The target is a glutathione S-transferase from Nocardioidaceae, or possibly one domain of it: MGEDQRVRIFHIATLADWTDAQASGAYTTSTRGVTLEEEGYLHASRADQWEGVRAAFYADVTEPLVLLEIETDLLDVPVVEERPAPDVTETFPHVYGALDPAAVVTVTPL

The starting binder is a nanobody, numbered sequentially along its chain: EVQLVESGGGLVQPGGSLRLSCAASGGTFSSAIIGWFRQAPGKEREFVAAIIVSNGEAAYADSVKGRFTISADNSKNTAYLQMNSLKPEDTAVYYCAKQDTSTPFDWGQGTLVTVSS

Here is the predicted structure of the unmutated complex.
Amino acid sequence: MGEDQRVRIFHIATLADWTDAQASGAYTTSTRGVTLEEEGYLHASRADQWEGVRAAFYADVTEPLVLLEIETDLLDVPVVEERPAPDVTETFPHVYGALDPAAVVTVTPL
Amino acid sequence: EVQLVESGGGLVQPGGSLRLSCAASGGTFSSAIIGWFRQAPGKEREFVAAIIVSNGEAAYADSVKGRFTISADNSKNTAYLQMNSLKPEDTAVYYCAKQDTSTPFDWGQGTLVTVSS
Repeated sequence: MGEDQRVRIFHIATLADWTDAQASGAYTTSTRGVTLEEEGYLHASRADQWEGVRAAFYADVTEPLVLLEIETDLLDVPVVEERPAPDVTETFPHVYGALDPAAVVTVTPL
Repeated sequence: EVQLVESGGGLVQPGGSLRLSCAASGGTFSSAIIGWFRQAPGKEREFVAAIIVSNGEAAYADSVKGRFTISADNSKNTAYLQMNSLKPEDTAVYYCAKQDTSTPFDWGQGTLVTVSS
């Protein structure tokens, strides 16, 4: 019997960026080295999408990675499900603002 | 209740070495992420190093790479920061922080490192 049916979205971070964000109070890396300012939003994934993102964008990363599981009810910025590019039919959650580390409910080493 | 006690700080000459310890009690150590942070006078707290205890993988701030090493001893519930080739700009209060996979970071009270002639 499931008691916790919350909408969760996921983000892959380097250990360094995640740990640094907890000192600064704001996580601002959208995808591998692309900032919130450069991209306009943080890329995130549904549960069934994050493994594909790891393979596509993080396969050659040698830094330690963590998977951030984010509770959307704890965010104070919009989350919009949309296409990341005009020629991509799959939609992804986009976080329009800095991620408050307090919205991350689970951190899983990858 | 999680408690973190840092130790090993002190006065050291430039080029010297110190080893900081962070003894943890409460919670689960083996699944934790342990971080070291520092705050110099008049500056904001900054990231220094972090380790994933379960697999030993570590990350470092650029300013300390090659000079500092983070490690963890699960049998003693203790993390360490070995600091070599210390410089005056490393002078700060060093804080240990611990996060397991389902809780926010808990913070220690800090230990002072002074690097000065």

All the structures and binding effects that follow are predicted by computation, and none has been measured.

The first candidate carries A58->I and A59->W in the binder's CDR2, and predicted binding is far weaker. In the starting design, A59 rests against L15 and A16 on a target helix, while A58 only grazes the target's P64. The candidate cannot be placed reliably on the target. Tryptophan may be too large for the space at 59, though the two mutations are not tested separately.

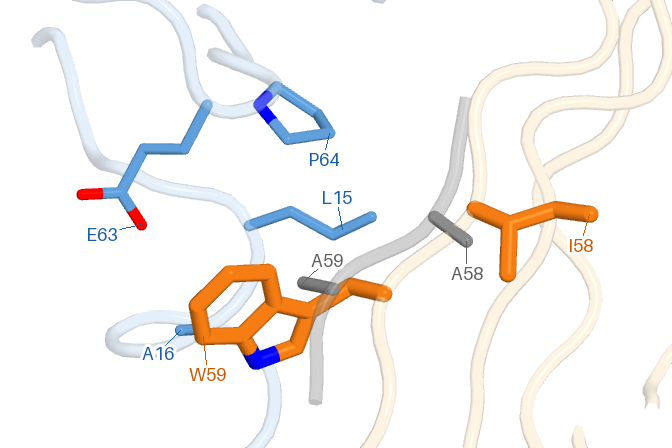
A59->W and A58->I near target L15, A16, E63 and P64, with old side chains in gray, new ones in orange and target residues in blue. Only one of the repeated predictions is pictured each time, with dashes for its possible hydrogen bonds; the text follows the consensus of the predictions, so the two can differ.

With E57->D in CDR2 and F105->R in CDR3, the modelled interaction gets stronger. The binder's D57 lies against target P64 just as the glutamate did. F105 lay against target T19 and Q22, whereas arginine keeps to Q22 and hydrogen-bonds to it. That polar pairing may explain the gain, but contacts shift elsewhere too: binder I33 trades target L15 for V107, and binder T101 loses a backbone bond to V107. Both mutations are carried forward in the best design so far.

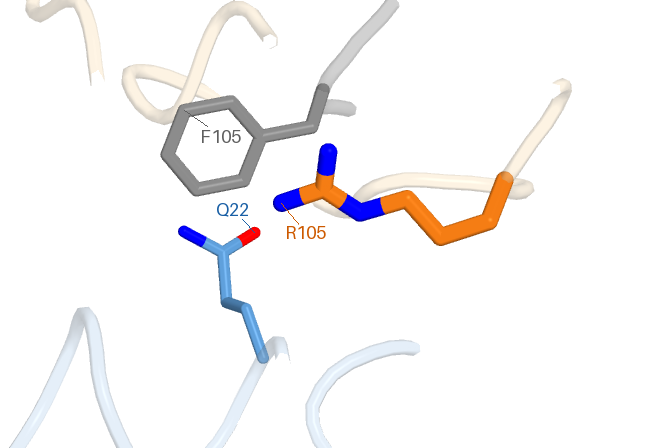
F105->R beside target Q22, with the old binder laid onto the new pose.

Next come I51->M in CDR2 and R105->E, which make predicted binding weaker. Either residue at 51 only brushes target L15. Glutamate at 105 loses the hydrogen bond to target Q22 and hardly reaches it, so this shorter, acidic side chain is the likelier cause.

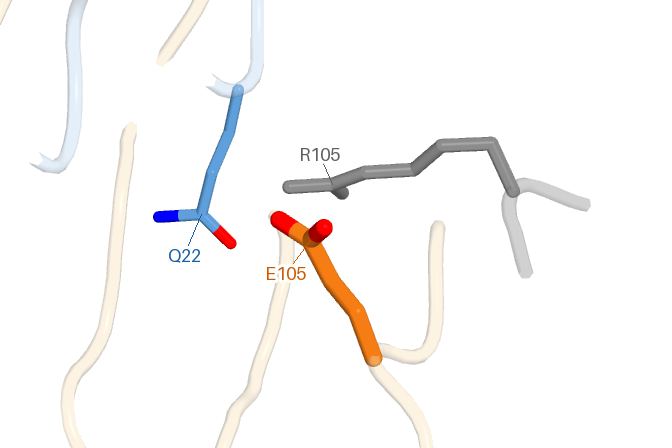
R105->E beside target Q22, with the old binder laid onto the new pose.

Pairing I33->N in CDR1 with A58->S makes the modelled interaction much weaker. The binder's I33 sits against V107 and P109 on a target strand, and asparagine scarcely meets them. Position 58 stays peripheral, which suggests that the main cost is putting a polar group on this hydrophobic patch.

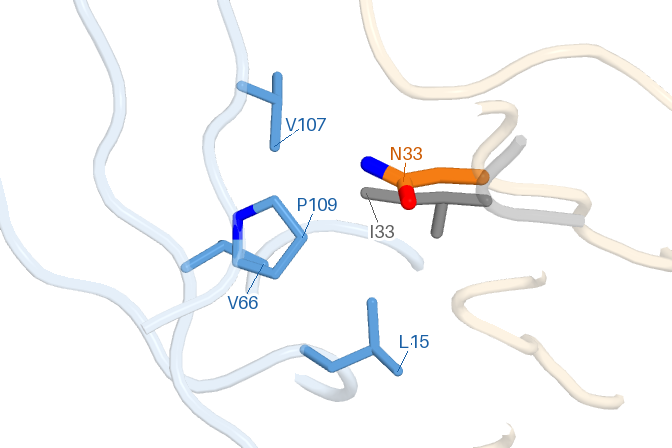
I33->N near target L15, V66, V107 and P109.

For T101->I and R105->F, both in CDR3, predicted binding is weaker. Position 101 goes from light contact with target Q22 to equally light contact with V105, T106 and V107. Phenylalanine returns to target T19 and Q22 but cannot replace arginine's hydrogen bond, and binder I33 slips from V107 back to L15.

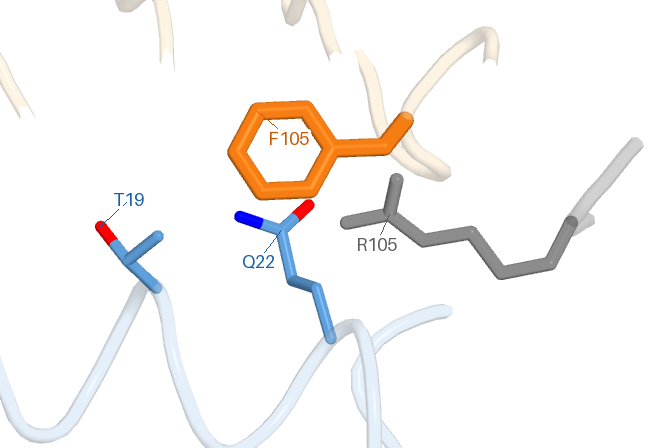
R105->F beside target T19 and Q22, with the old binder laid onto the new pose.

Combining S102->T in CDR3 with R105->F also gives a weaker modelled interaction. The binder's S102 touches target A102, while threonine finds no lasting contact. Phenylalanine again gives up the bond to target Q22. Since both candidates with this reversion lose ground, arginine appears to suit this design better, although the companion mutations may contribute.

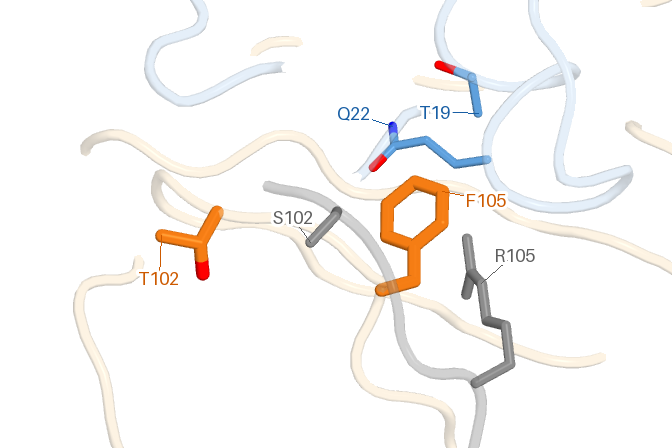
R105->F and S102->T with target T19 and Q22, the old binder laid onto the new pose.

A50->K, alone in CDR2, leaves predicted binding far weaker. The alanine fits against L15 and T19 of the target helix, and with lysine no dependable binding pose emerges. A long, charged side chain probably finds neither room nor a partner there.

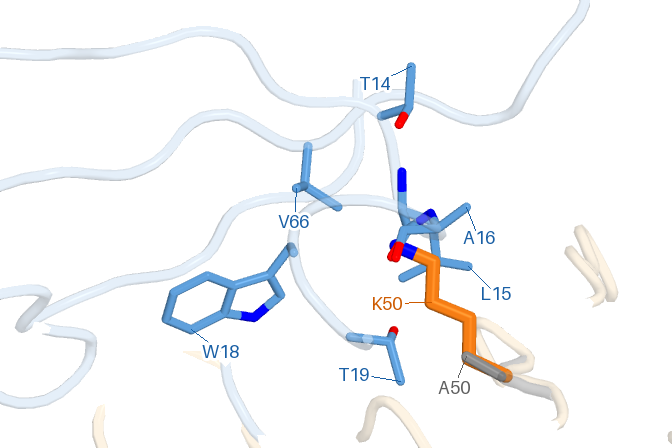
A50->K near target L15, W18 and T19, with the variant laid onto the earlier design's pose.

After D57->N, the modelled interaction is about the same. Asparagine rests on target P64 as aspartate does, so the negative charge seems unnecessary. The best design so far keeps D57.

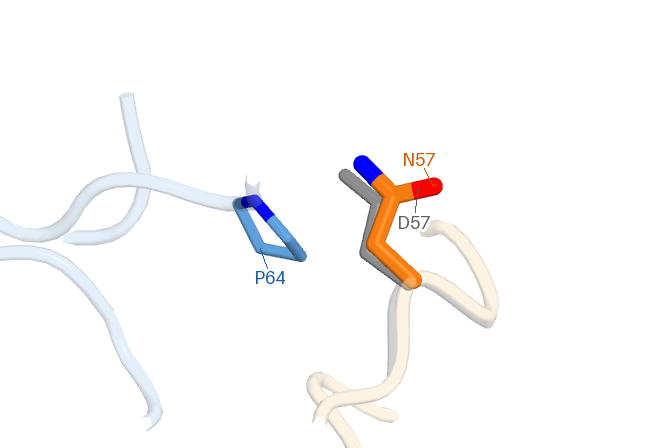
D57->N beside target P64.

The candidate with A58->L and, in CDR3, Q99->M shows essentially unchanged predicted binding. Leucine, like alanine, only skims target L15 and P64. Methionine preserves glutamine's contacts with target T19 and Q22, along with the backbone hydrogen bond to W18. A side chain of similar length seems able to do the job without an amide. Neither mutation is kept.

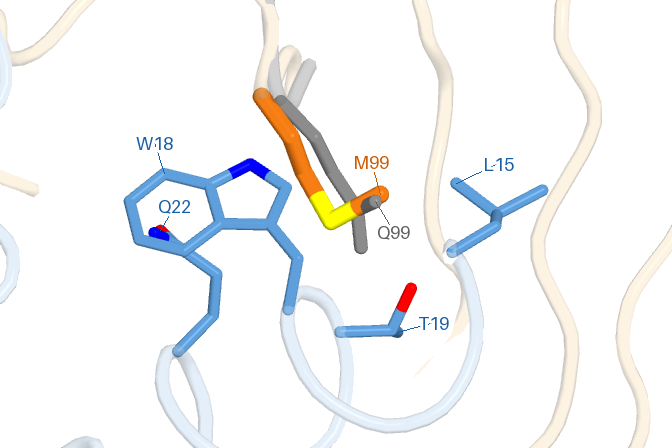
Q99->M among target L15, W18, T19 and Q22.

With T103->I in CDR3, predicted binding is stronger. Threonine hydrogen-bonds to target Q22, while isoleucine lies against that residue and makes a backbone hydrogen bond with it. Binder T101 gains a backbone bond to Q22 as well, and binder Q99 gives up its packing there. The larger hydrophobic side chain plausibly seats the loop more snugly around the glutamine. This becomes the best design so far.

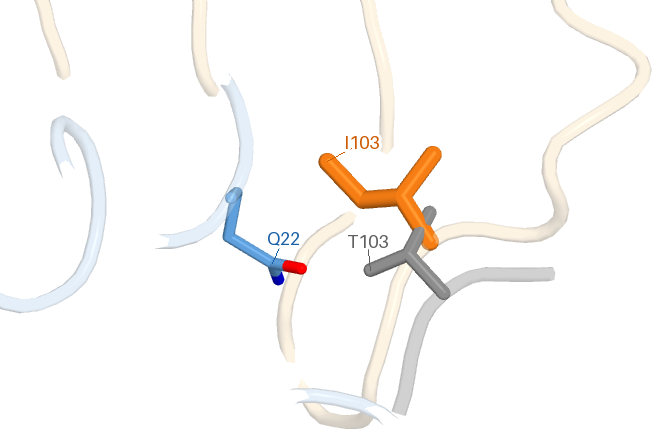
T103->I beside target Q22.

T101->S together with I103->V makes the modelled interaction weaker. Each mutation removes a methyl group. The binder's T101 had been resting on target V105, which serine only brushes, and valine at 103 leaves target Q22 for A102. Both positions lose their backbone bonds to Q22, suggesting that side-chain bulk helps hold the loop in place.

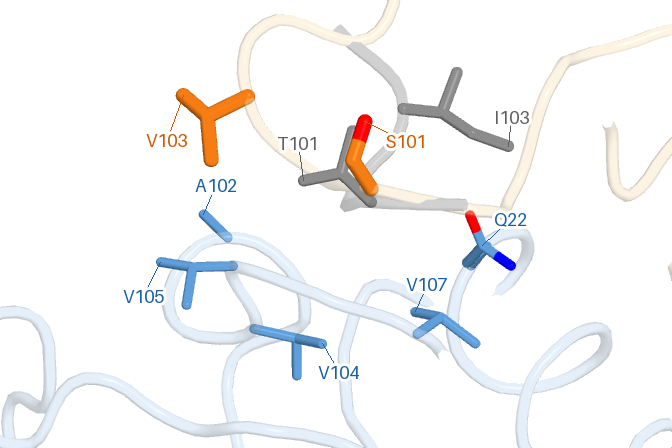
T101->S and I103->V near target Q22, A102, V104, V105 and V107.

When we make R105->S, predicted binding hardly moves. In the design containing I103, the arginine no longer has a persistent target contact, and serine has none either. Its earlier value apparently depended on how the rest of CDR3 sat. R105 stays.

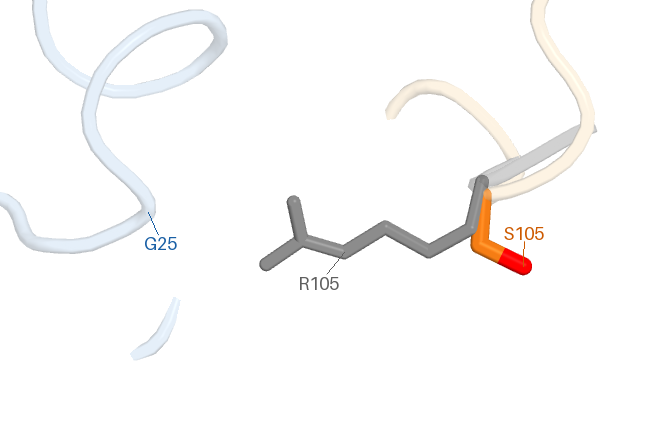
R105->S near target G25.

I33->E and I103->S together give a far weaker modelled interaction, with no trustworthy pose. The two isoleucines covered target V107 and P109 on one side and Q22 on the other. Both replacements remove hydrophobic surface, and glutamate would also bring a charge to a nonpolar patch.

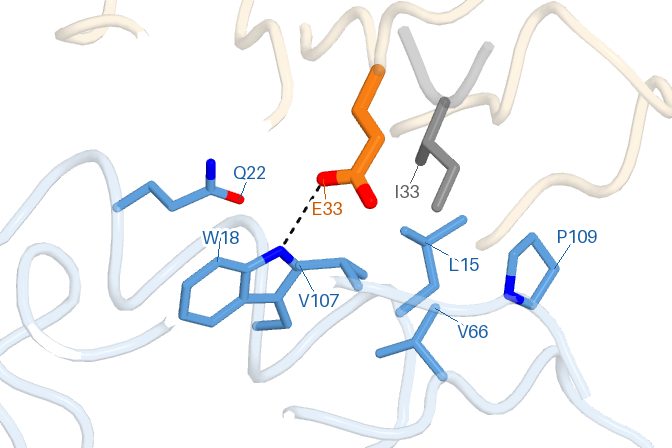
I33->E near target L15, W18, Q22, V66, V107 and P109.

With A58->P and S102->K, predicted binding is weaker. Position 58 remains at the margin. The binder's S102 nestles against target P101 and A102, but lysine only grazes V104, and binder residues 101 and 103 lose their backbone bonds to target Q22. Lysine may unsettle CDR3, though proline could also strain the CDR2 backbone.

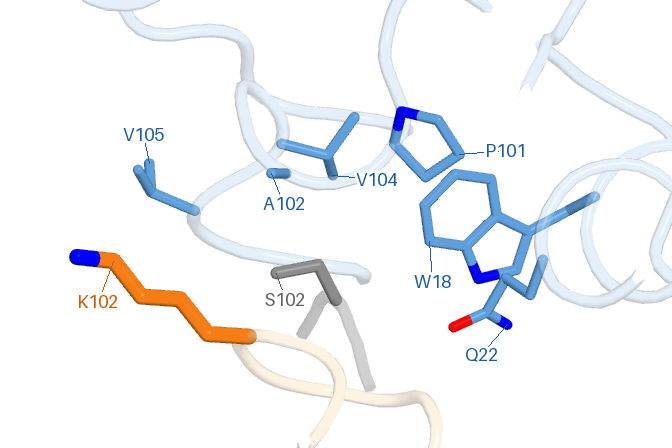
S102->K near target W18, Q22, P101, A102, V104 and V105.

A59->V with T101->W makes the modelled interaction much weaker. Valine keeps alanine's contacts with target L15 and A16 and adds P64. Tryptophan holds neither of threonine's partners, target Q22 and V105. The backbone pairing between binder D100 and target V107 disappears too, as does the bond from binder I103 to Q22. Extra bulk at either site could be displacing the binder.

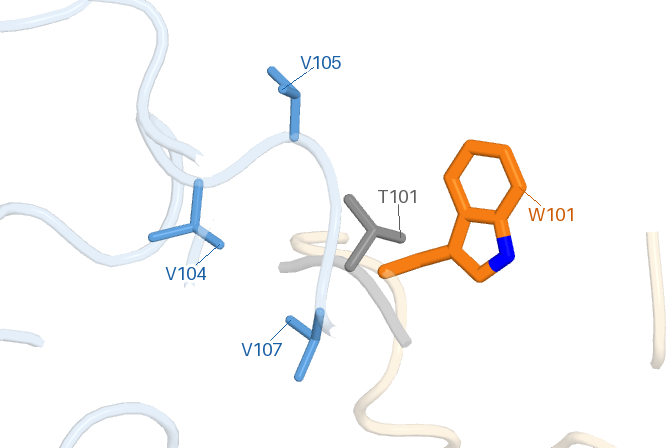
T101->W near target V104, V105 and V107.

Now I103->S is tried alone, and predicted binding is weaker. Serine touches target A102 in place of Q22, and binder I33 and D100 both lose their hold on target V107. Isoleucine thus seems to support contacts well beyond its own. The drop is smaller than when I33->E accompanied it, implying that the glutamate did harm of its own.

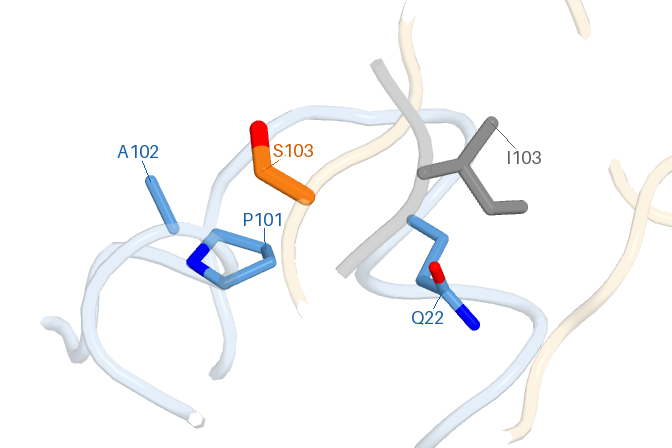
I103->S near target Q22, P101 and A102.

For I33->W, the modelled interaction gets far weaker. Where isoleucine meets target V107 and P109, tryptophan lies on L15, T19 and Q22 instead. The whole pose shifts, and binder Q99 loses its hydrogen bonds to target W18 and T19. Hydrophobicity is evidently not enough at 33, where size and shape also seem to matter.

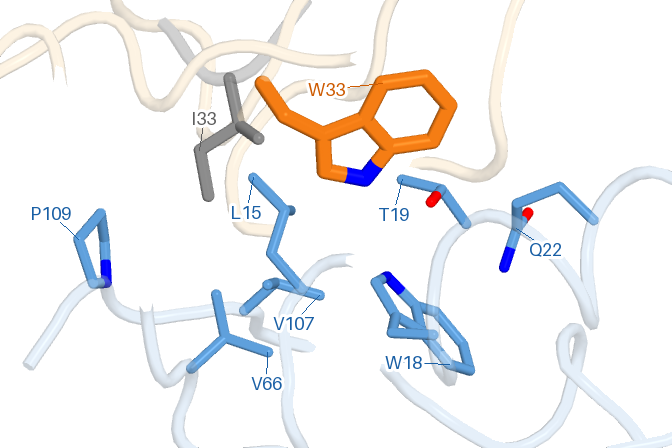
I33->W among target L15, W18, T19, Q22, V66, V107 and P109.

With A59->L and T101->N, predicted binding is much weaker. Leucine still contacts target L15 and A16, but asparagine loses threonine's bond to Q22 and its packing on V105, only brushing W18 and Q22. The binder's framework residues F37 and F47 also lose contact with target Q22 and A16, respectively. Leucine may be wedging the helix away, though its effect cannot be separated from asparagine's.

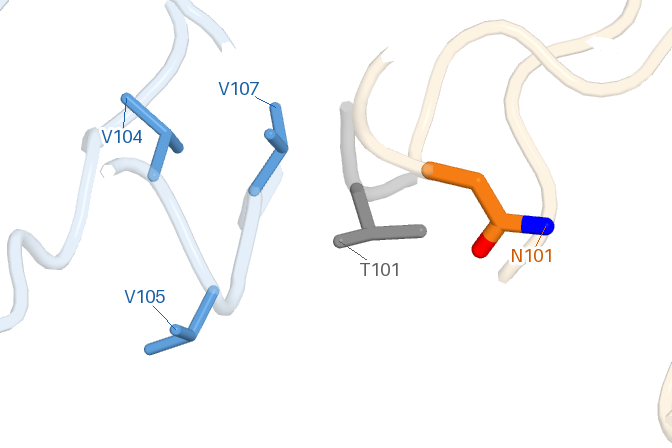
T101->N near target V104, V105 and V107.

The best design overall carries E57->D, T103->I and F105->R. It has a confidently modelled interface, and its predicted binding is far stronger than that of the starting nanobody.

Its sequence is: EVQLVESGGGLVQPGGSLRLSCAASGGTFSSAIIGWFRQAPGKEREFVAAIIVSNGDAAYADSVKGRFTISADNSKNTAYLQMNSLKPEDTAVYYCAKQDTSIPRDWGQGTLVTVSS

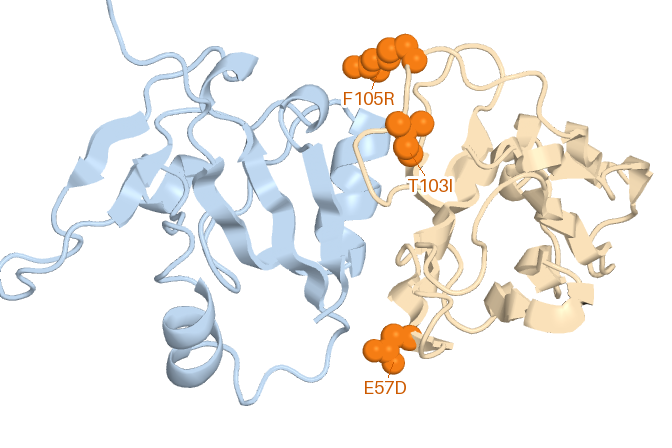
The whole final complex, with the target in pale blue, the binder in pale orange and side chains that differ from the start as orange spheres.

The predictions favor a binder that covers the target helix from L15 to A23 and the neighbouring strand from V105 to P109. Binder F37, F47 and I52 supply hydrophobic contacts in the model, although none was varied. Beside the helix, alanine is favored at binder positions 50 and 59: lysine at 50 fares badly, as does every candidate with a larger residue at 59, always alongside another mutation. Binder position 33 favors a medium-sized hydrophobic side chain, isoleucine, against target V107 and P109, so polar, charged or bulky aromatic replacements are best avoided.

In CDR3, the predictions favor isoleucine at 103 against target Q22, with threonine at 101 and a small serine at 102, though those two were only changed in pairs with other mutations. This arrangement supports backbone hydrogen bonds to target Q22 and between binder D100 and target V107, and shrinking 103 or crowding its neighbours tends to disrupt it. There is more freedom elsewhere in the binder: 57 accepts asparagine, 58 and 99 accept leucine and methionine together, and 105 accepts serine once I103 is in place.